# Binder chemistry at a mixed apolar and polar strand surface of a DUF306 domain

## The surface and its chemical problem

The target was a DUF306 domain-containing protein from Laribacter, possibly one domain of a longer chain. The structures and the outcomes described here were all computed by a model; none was measured, and whether any design binds in reality is unknown.

Target sequence: MFKLSSLMLAAATSLLVTACATPGGQVASPLPQGKWSGPDGLTLMILDGQLYATTPCVKFGGPVGMQDGRLVTGSLMRTELGCQTHEAAAENALVGFFESSPAILRSGQNAMTLSSGTASMSFTRAPM

The site lies mostly on β-strands and sets different demands side by side. M45, L47, Y52 and F60 offer apolar or aromatic surface, but T43, Q50, T54 and K59 interrupt it with polar groups. At the margins, the loop residue D48 carries a negative charge, whereas the loop residue M128 is greasy and flexible. A binder must therefore bury apolar surface without stranding polar groups or bringing like charges together.

The starting binder was a minibinder of 64 residues built from four helices.

Starting binder sequence: SEEEERLVRLFERHYPREFRRFRREMRRNGATTAAVLAGFYFYFPVDEEARRAFLRWYRRLRRQ

The two are predicted to dock like this:
């Protein structure tokens, strides 16, 4: 009973496997690769499955992927650059926003918005 | 790749203490060589030679 259905699925699977064998072998990430400028001096770079981010007072980053249109990170490493005590809550909220797996909403090649459902941040592409 | 290794040697020559320390931290967390190079470029001010070498390598990656 299932043999005819398997033949149709096998043909489709063959084409997908061929497409997946693209030369280069690198992670061809659907992630928004490159450098991005955000609010309040936030700058991001996404390259080769890694997120790099900085504000005037903190550096943070780590592995990053995309799942179901969301930016998914592991635990982010962070290094303080001189945040004042009153900046700590905002810094923690910023890192927590990225750890919340925000949705990626692109607007062309040079703009995107990250949205957690309760907060959002808009980015424009920056020179590398 | 050979361009990657060349860039590693350039960063090691120009920033021996800073780059070695950064690489050790990143590798402790499982980072690839590419991730180390990109992270160093992004987080640290680098000289013009290092910037041009990085951008040449980055353009090659983007084409793949």

Helix 3 supplied most of its modelled contacts. A35, A38, Y41, F42 and Y43 all met the target there, while L55 and Y58 of helix 4 reached M128 and N29 of helix 2 touched M77. In each variant below, the substitutions were made together on the parent sequence, the best design up to that point.

## The helix 3 face over Q50 and Y52

The first variant was A34Q/A35G/Y41F, all in helix 3. In the parent sequence, binder A34 lay at the edge of target D48 and Y52, A35 packed against Q50 while its backbone hydrogen-bonded to Y52, and Y41 packed against M128. The predicted consequence for complex formation was a large loss, and the parent sequence was retained. The model found no reliable placement, so no new contacts could be read. The larger side chain at 34 may have crowded a tight approach.

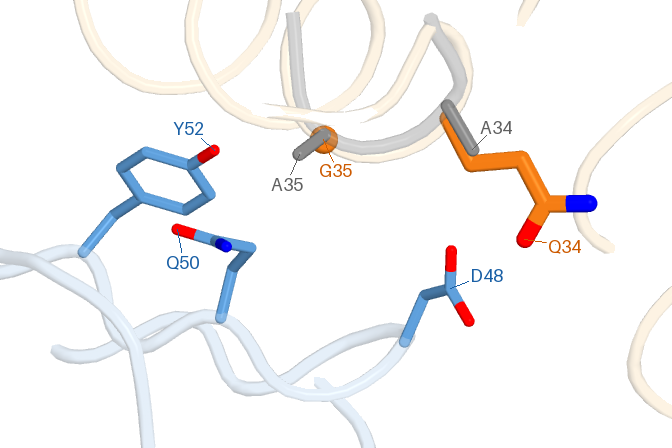
Close-up of A34Q and A35G near target D48, Q50 and Y52, with the old side chains in gray, the new ones in orange and the target's residues in blue. Throughout, dashed lines are the polar contacts of just the one model drawn; the description keeps to bonds found in a majority of the models.

The next variant, Y41D/F42N/Q64L, altered two aromatic residues of helix 3 and a terminal loop residue. Y41 had packed on M128, and F42 had filled a broad patch formed by T43, L44, M45, Y52, A53 and T54; Q64 had no steady contact. Model scoring placed the variant far below the parent sequence, which again stood. Its binding pose could not be trusted. Polar replacements at 41 and 42 probably gave up apolar burial that the surface rewarded.

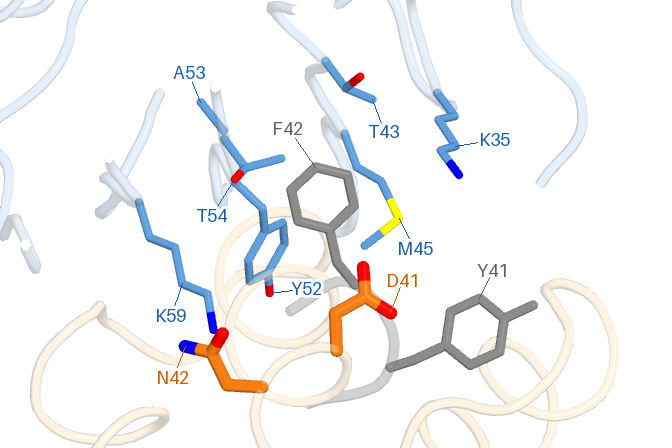
Close-up of Y41D and F42N, with the variant laid onto the earlier design's pose, near target T43, M45, Y52, A53 and T54.

## The M128 and L47 edge

A34E/F54K/Y58H carried the search into helix 4. A34 sat beside D48 and Y52, F54 made only marginal contact with L47 and M128, and Y58 packed on both of those residues. In the model's assessment, the variant greatly underperformed the parent sequence and was set aside. It yielded no dependable interface. One plausible contributor was E34, whose negative charge would have been introduced close to D48.

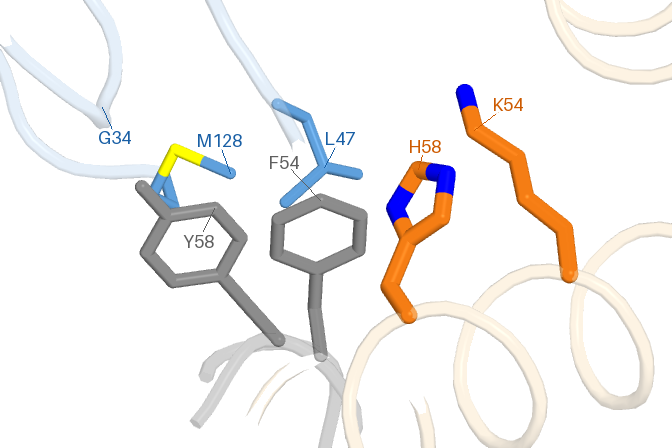
Close-up of F54K and Y58H near target G34, L47 and M128.

R6E/Y43Q/Y58R combined a helix 1 residue without steady target contact with two interface tyrosines. Y43 had packed on Y52 and K59, and its side chain had hydrogen-bonded to the backbone of F60; Y58 had covered L47 and M128. The combined change was predicted to hurt binding severely, so none of it was carried forward. No credible arrangement emerged from which to read contacts. The loss of the aromatic ring at 43 may have contributed, since glutamine cannot replace its stacking surface.

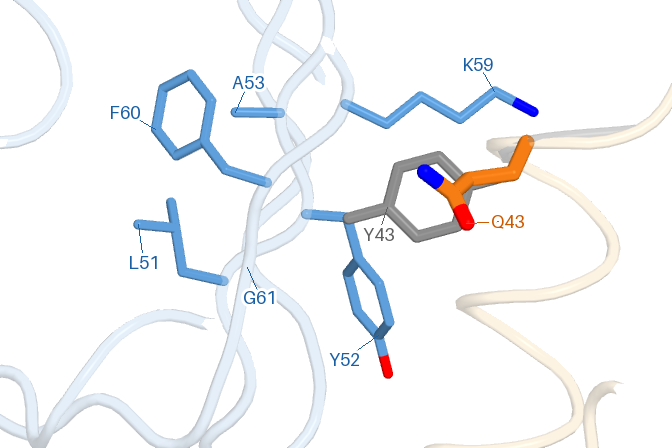
Close-up of Y43Q, with the variant laid onto the earlier design's pose, near target Y52, K59 and F60.

N29W/F42I/Y58L joined helix 2 to the same interface. N29 had packed on M77, F42 had occupied the patch from T43 to T54, and Y58 had packed on L47 and M128. The predicted effect on binding was strongly negative, leaving the parent sequence unchanged. The complex was not placed with confidence. The old contacts did not explain the size of the loss, because isoleucine and leucine both remain apolar.

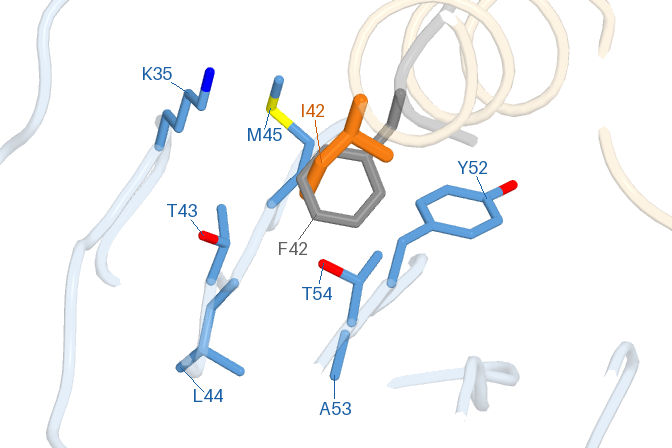
Close-up of F42I near target T43, L44, M45, Y52, A53 and T54.

## The small residues of helix 3

A34G/A38G/F54M trimmed two alanines and exchanged an aromatic side chain for a flexible one. A34 bordered D48 and Y52, A38 packed on L47 and Y52, and F54 grazed L47 and M128. With the binder altered in this way, its predicted grip was kept about as it was; the parent sequence was not replaced. The pose shifted. G34 stayed at the edge of D48 and Y52, G38 made only slight contact with M45 and Y52, and M54 now packed on L47. Y41 also reached M45, and R51 hydrogen-bonded to the backbone of M128, but E4 came near the like-charged D48. These gains and losses may have offset one another.

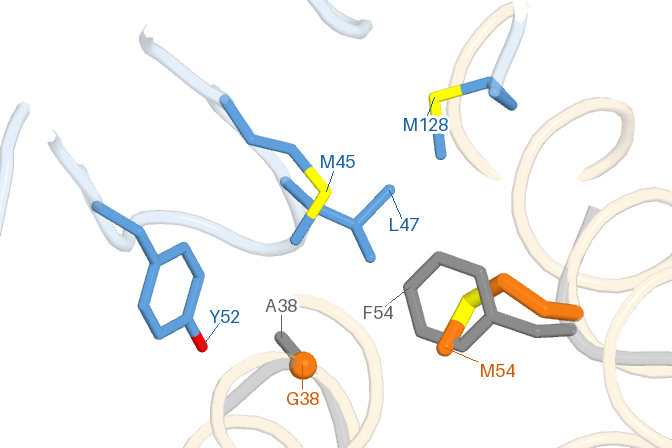
Close-up of A38G and F54M, with the old binder laid onto the new pose, near target M45, L47, Y52 and M128.

T32H/A34H/A35L enlarged three neighbouring positions. T32, in a loop, touched D48 lightly; A34 lay near D48 and Y52; A35 packed on Q50 and made its backbone hydrogen bond to Y52. The predicted consequence for complex formation was a loss, plain but less severe than in the variants without a reliable pose, and the parent sequence was kept. H34 packed on D48 and L35 preserved both contacts of A35, while H32 lost its steady contact and the pose shifted. Added bulk at 34 and 35 may have disturbed the fit even though local contacts survived.

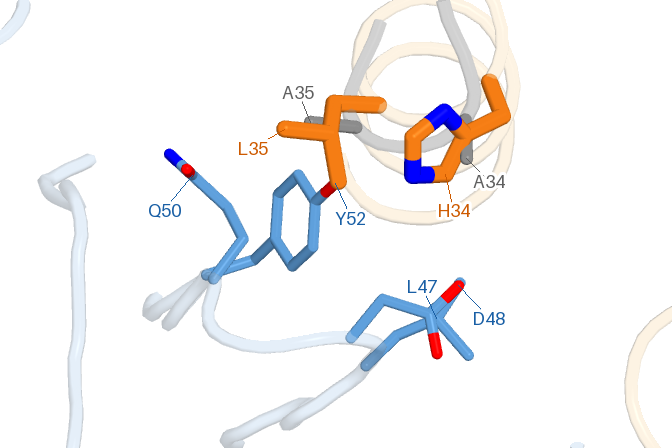
Close-up of A34H and A35L near target L47, D48, Q50 and Y52.

G39S/F42N/Y43V changed three helix 3 positions. G39 passed close to Y52, F42 covered the patch from T43 to T54, and Y43 joined Y52, K59 and the backbone of F60. The variant's predicted score fell far below that of the parent sequence, which remained in place. The model could not settle its pose. Asparagine at 42 was probably a poor substitute for phenylalanine's apolar surface.

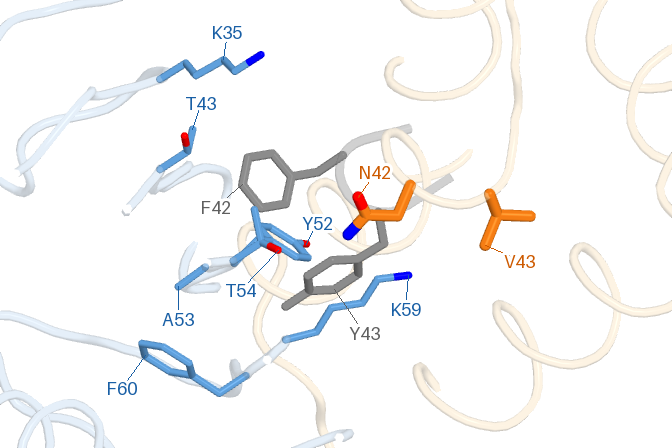
Close-up of F42N and Y43V, with the variant laid onto the earlier design's pose, near target T43, Y52, A53, T54, K59 and F60.

A38S/L55Y/Y58E changed one small helix 3 residue and two helix 4 residues. A38 had packed on L47 and Y52, L55 on M128, and Y58 on L47 and M128. By the model's estimate, the altered binder performed far worse than the parent sequence and was not adopted. Its interface was too uncertain to interpret. The negative charge of E58 was probably unsuited to the apolar surface of L47 and M128.

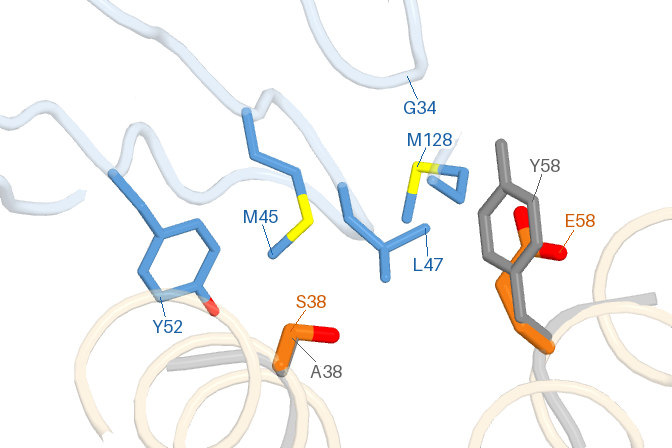
Close-up of A38S and Y58E, with the variant laid onto the earlier design's pose, near target M45, L47, Y52 and M128.

A35I/G39A/Y43F added bulk at two positions and removed the hydroxyl from Y43. A35 had met Q50 and Y52, G39 had skimmed Y52, and Y43 had packed on Y52 and K59 with a side-chain hydrogen bond to the backbone of F60. Together, the changes were predicted to be highly damaging to binding, and the parent sequence was preserved. No trustworthy docking resulted. Extra bulk at 35 and 39 offered one possible reason, although the variant did not separate it from the change at 43.

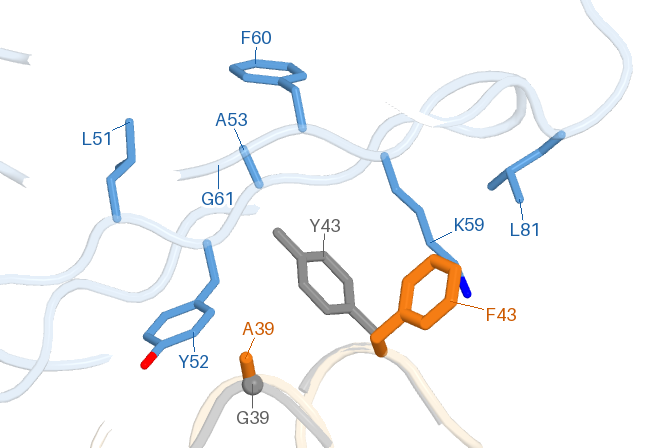
Close-up of G39A and Y43F, with the variant laid onto the earlier design's pose, near target Y52, K59 and F60.

M26D/A35K/Q64D introduced charge at three positions. Neither M26 in helix 2 nor Q64 had steady target contact, whereas A35 packed on Q50 and hydrogen-bonded through its backbone to Y52. The predicted effect was again strongly negative, and the parent sequence stayed as it was. The resulting contacts could not be resolved. The long, charged side chain of K35 may have been difficult to fit where alanine had sat close to the target.

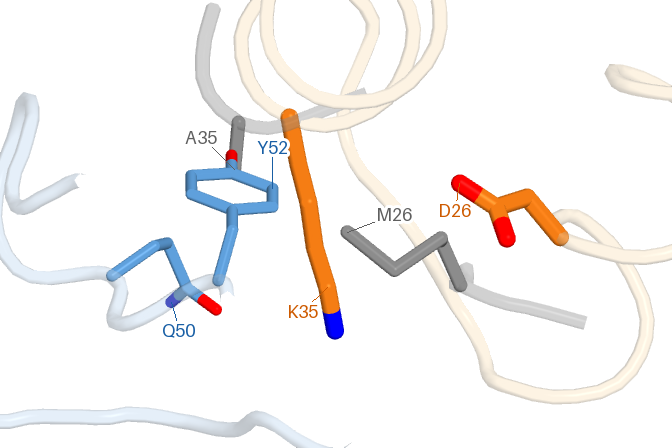
Close-up of M26D and A35K near target Q50 and Y52.

## From helix 2 across to helix 4

N29D/F42L/L55K touched three separate parts of the interface. N29 had packed on M77, F42 had filled the patch comprising T43, L44, M45, Y52, A53 and T54, and L55 had packed on M128. The altered binder's predicted grip was greatly tightened, and all three substitutions entered the new parent sequence. The pose shifted: D29 lay at the edge of Q50 and P63, L42 kept every patch contact except L44, and K55 still packed on M128. Elsewhere, M26 packed on Y52, A31 packed on Q50, and T32 gained a hydrogen bond to D48, although A38 lost Y52 and Y58 lost L47. The broader contact near Q50, Y52 and D48 may have helped, but the gain could not be assigned to one substitution.

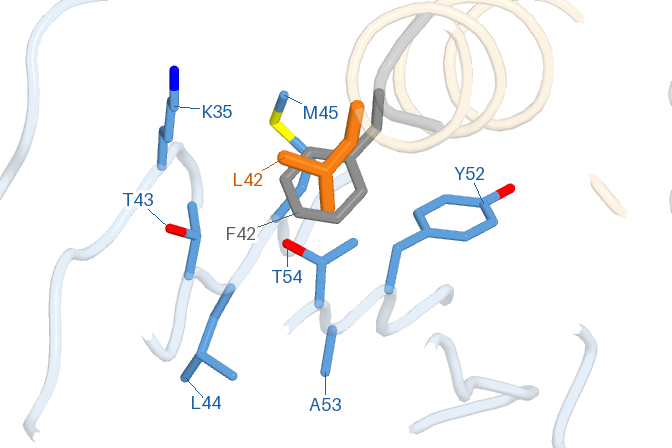
Close-up of F42L near target T43, L44, M45, Y52, A53 and T54.

T32R/A35D/Y43T was built on this new parent sequence. T32 now hydrogen-bonded to D48 and packed on it, and A35 retained its contacts with Q50 and Y52. Y43 packed on Y52, T54 and K59, with a backbone hydrogen bond to K59 and a side-chain hydrogen bond to the backbone of F60. The predicted consequence for complex formation was a large loss, and the three substitutions were discarded. The model gave no dependable pose. T43 lacked the aromatic surface of tyrosine, which may have weakened this side of the interface.

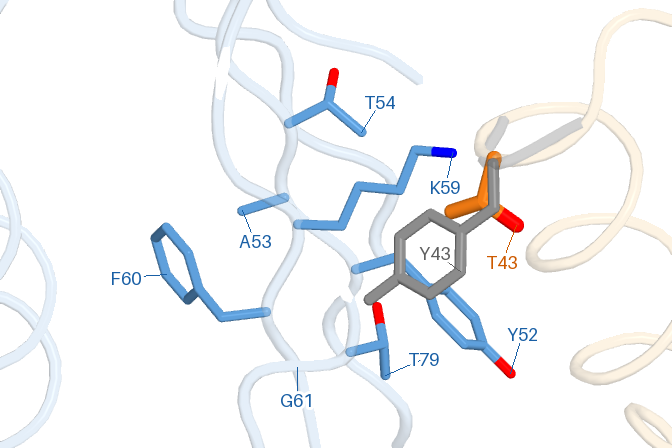
Close-up of Y43T, with the variant laid onto the earlier design's pose, near target Y52, T54, K59 and F60.

Y41T/K55Y/L61H concentrated on the helix 4 side. Y41 had packed on M128 and hydrogen-bonded to its backbone, K55 had packed on M128, and L61 had packed on L47. Predicted scoring put the variant far below the parent sequence, so these changes were not kept. A pose was available: Y55 still packed on M128, but T41 and H61 had no steady target contact. Y58 gained L47, whereas L42 lost A53 and F54 lost M128. The smaller T41 probably could not span the distance that tyrosine had covered.

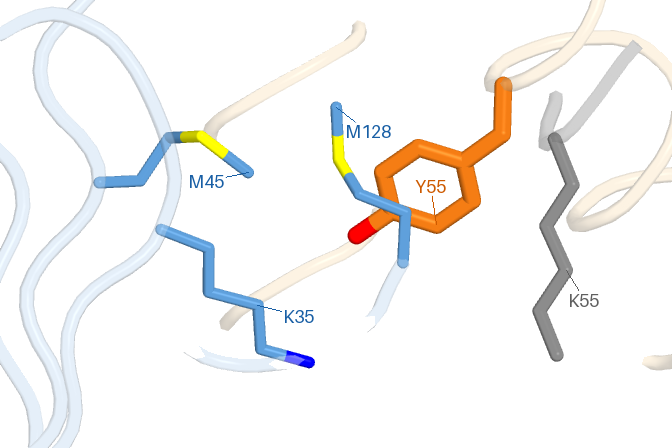
Close-up of K55Y near target K35, M45 and M128.

## The contacts with Y52, K59 and F60

A34M/Y43K/Y58S placed a larger residue at 34, a positive charge at 43 and a small polar residue at 58. A34 had only brushed L47 and D48, Y43 had made its packing and hydrogen bonds around Y52, T54, K59 and F60, and Y58 had packed on M128. The model judged the variant far inferior to the parent sequence, which was retained. It could not establish the interface. K43 would have brought positive charge towards K59, a plausible source of repulsion.

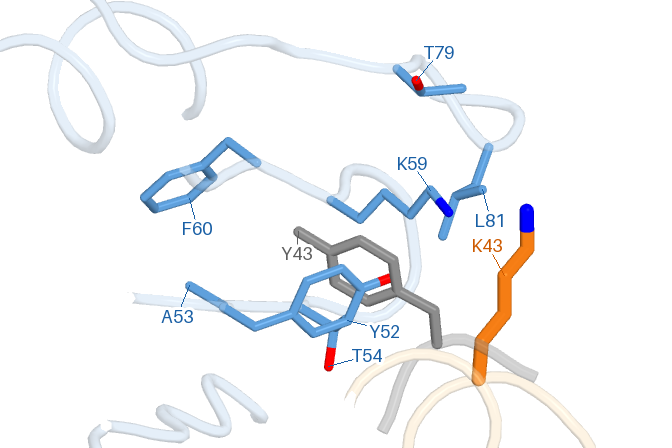
Close-up of Y43K near target Y52, T54, K59 and F60.

L42F/Y43R/Y58F returned position 42 to its starting residue while changing both tyrosines. L42 had packed on T43, M45, Y52, A53 and T54; Y43 had engaged Y52, T54, K59 and F60; Y58 had covered M128. This combination was predicted to hurt binding badly, and the parent sequence was left intact. Once more, no secure pose could be read. R43 carried the same charge as K59, which may have contributed, although the variant did not isolate its effect.

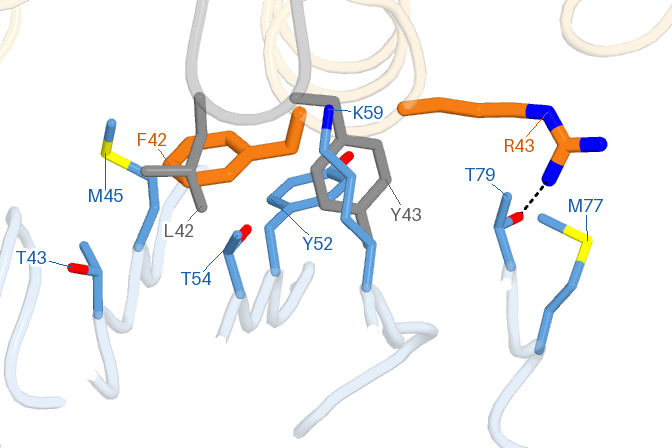
Close-up of L42F and Y43R near target T43, M45, Y52, T54 and K59.

E25Q/M26Q/Y43F paired two helix 2 changes with the removal of a hydroxyl. E25 had no steady target contact, M26 packed on Y52, and Y43 packed on Y52, T54 and K59 while hydrogen-bonding to K59 through its backbone and to the backbone of F60 through its side chain. The predicted effect on binding was positive, a plain gain, and all three substitutions were carried forward. Q26 kept its packing on Y52 and added a hydrogen bond to it. F43 lost the side-chain hydrogen bond but now packed on F60, preserving its other contacts; Q25 remained without steady contact. The new polar link at Q26 may have helped, though the three effects were not separated.

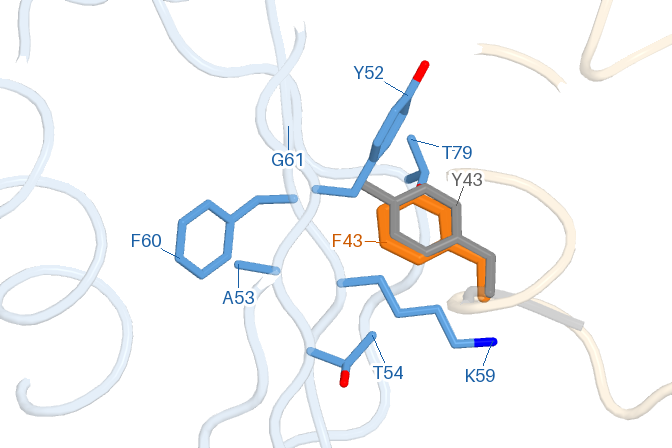
Close-up of Y43F near target Y52, T54, K59 and F60.

G39P/F43Y/L61K restored tyrosine at 43 and altered two other positions. G39 had lain close to Y52, F43 had packed on Y52, T54, K59 and F60 with a backbone hydrogen bond to K59, and L61 had packed on L47. The binder's predicted grip was greatly loosened, and the parent sequence was left unaltered. Its placement was too uncertain for new contacts to be described. Proline commonly disrupts helices, so P39 may have disturbed helix 3.

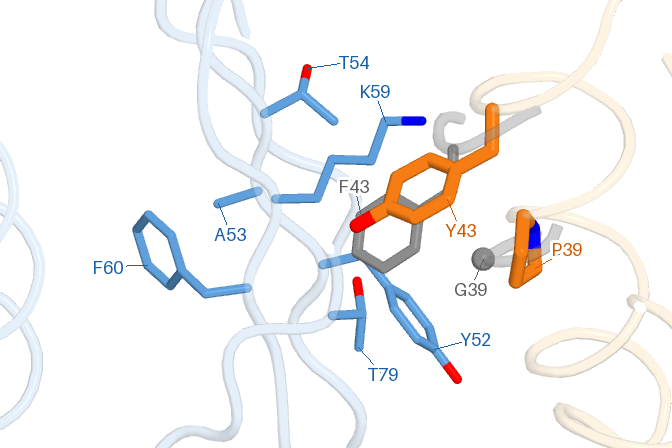
Close-up of G39P and F43Y, with the variant laid onto the earlier design's pose, near target Y52, T54, K59 and F60.

The overall best design was therefore the parent sequence carrying E25Q/M26Q/N29D/F42L/Y43F/L55K relative to the start. Its predicted binding was far better than that of the starting design, and its modelled interface was confident.

Final binder sequence: SEEEERLVRLFERHYPREFRRFRRQQRRDGATTAAVLAGFYLFFPVDEEARRAFKRWYRRLRRQ

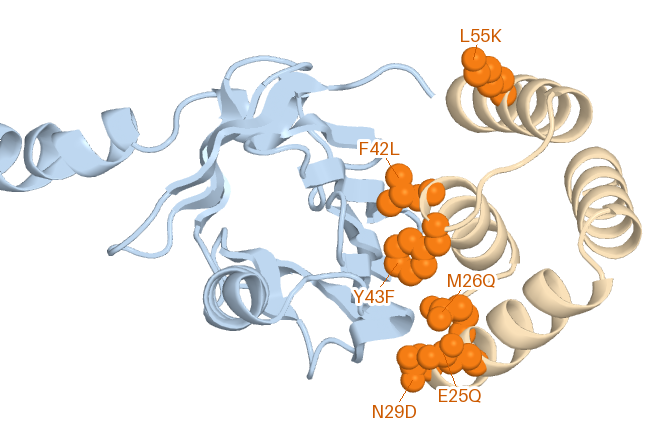
The whole final complex, with the target in pale blue, the binder in pale orange and the side chains that differ from the start shown as orange spheres.

## What this target wants from a binder

The predictions favored a helix 3 that approached the strands closely and carried apolar side chains. At 42, leucine suited the patch formed by T43, M45, Y52, A53 and T54; asparagine appeared only in failed combinations. Isoleucine, and a return to phenylalanine, also failed, but always alongside other changes. At 43, an aromatic residue was favored against Y52, T54, K59 and F60. Phenylalanine belonged to the best design, yet it had also appeared in a failed combination, so its benefit depended on context or on its companions. Glutamine, valine, threonine, lysine and arginine all accompanied large losses.

Small residues were the safer choice at 34, 35, 38 and 39. Glycine was tolerated at 34 and 38 in one combined variant, whereas every larger residue tried at 34 accompanied a loss. Alanine at 35 served Q50 and Y52, and none of its replacements, glycine included, improved the prediction. Glycine at 39 was likewise best left alone.

Around M128, tyrosine at 41 and 58 and lysine at 55 formed the favored set, while leucine at 61 covered L47. All replacements of Y58 occurred in losing combinations, so its individual importance remained unproven. On the helix 2 side, Q26 offered Y52 both packing and a hydrogen bond, D29 packed on P63, and T32 hydrogen-bonded to D48.

The predictions advised against polar residues in the central apolar patch, positive charge at 43 near K59, and negative charge at 34 near D48. One blemish remained in the final design: binder R62 lay close to the like-charged target residue R125. Because substitutions were always made in groups, these preferences are best read as hypotheses for single-substitution tests.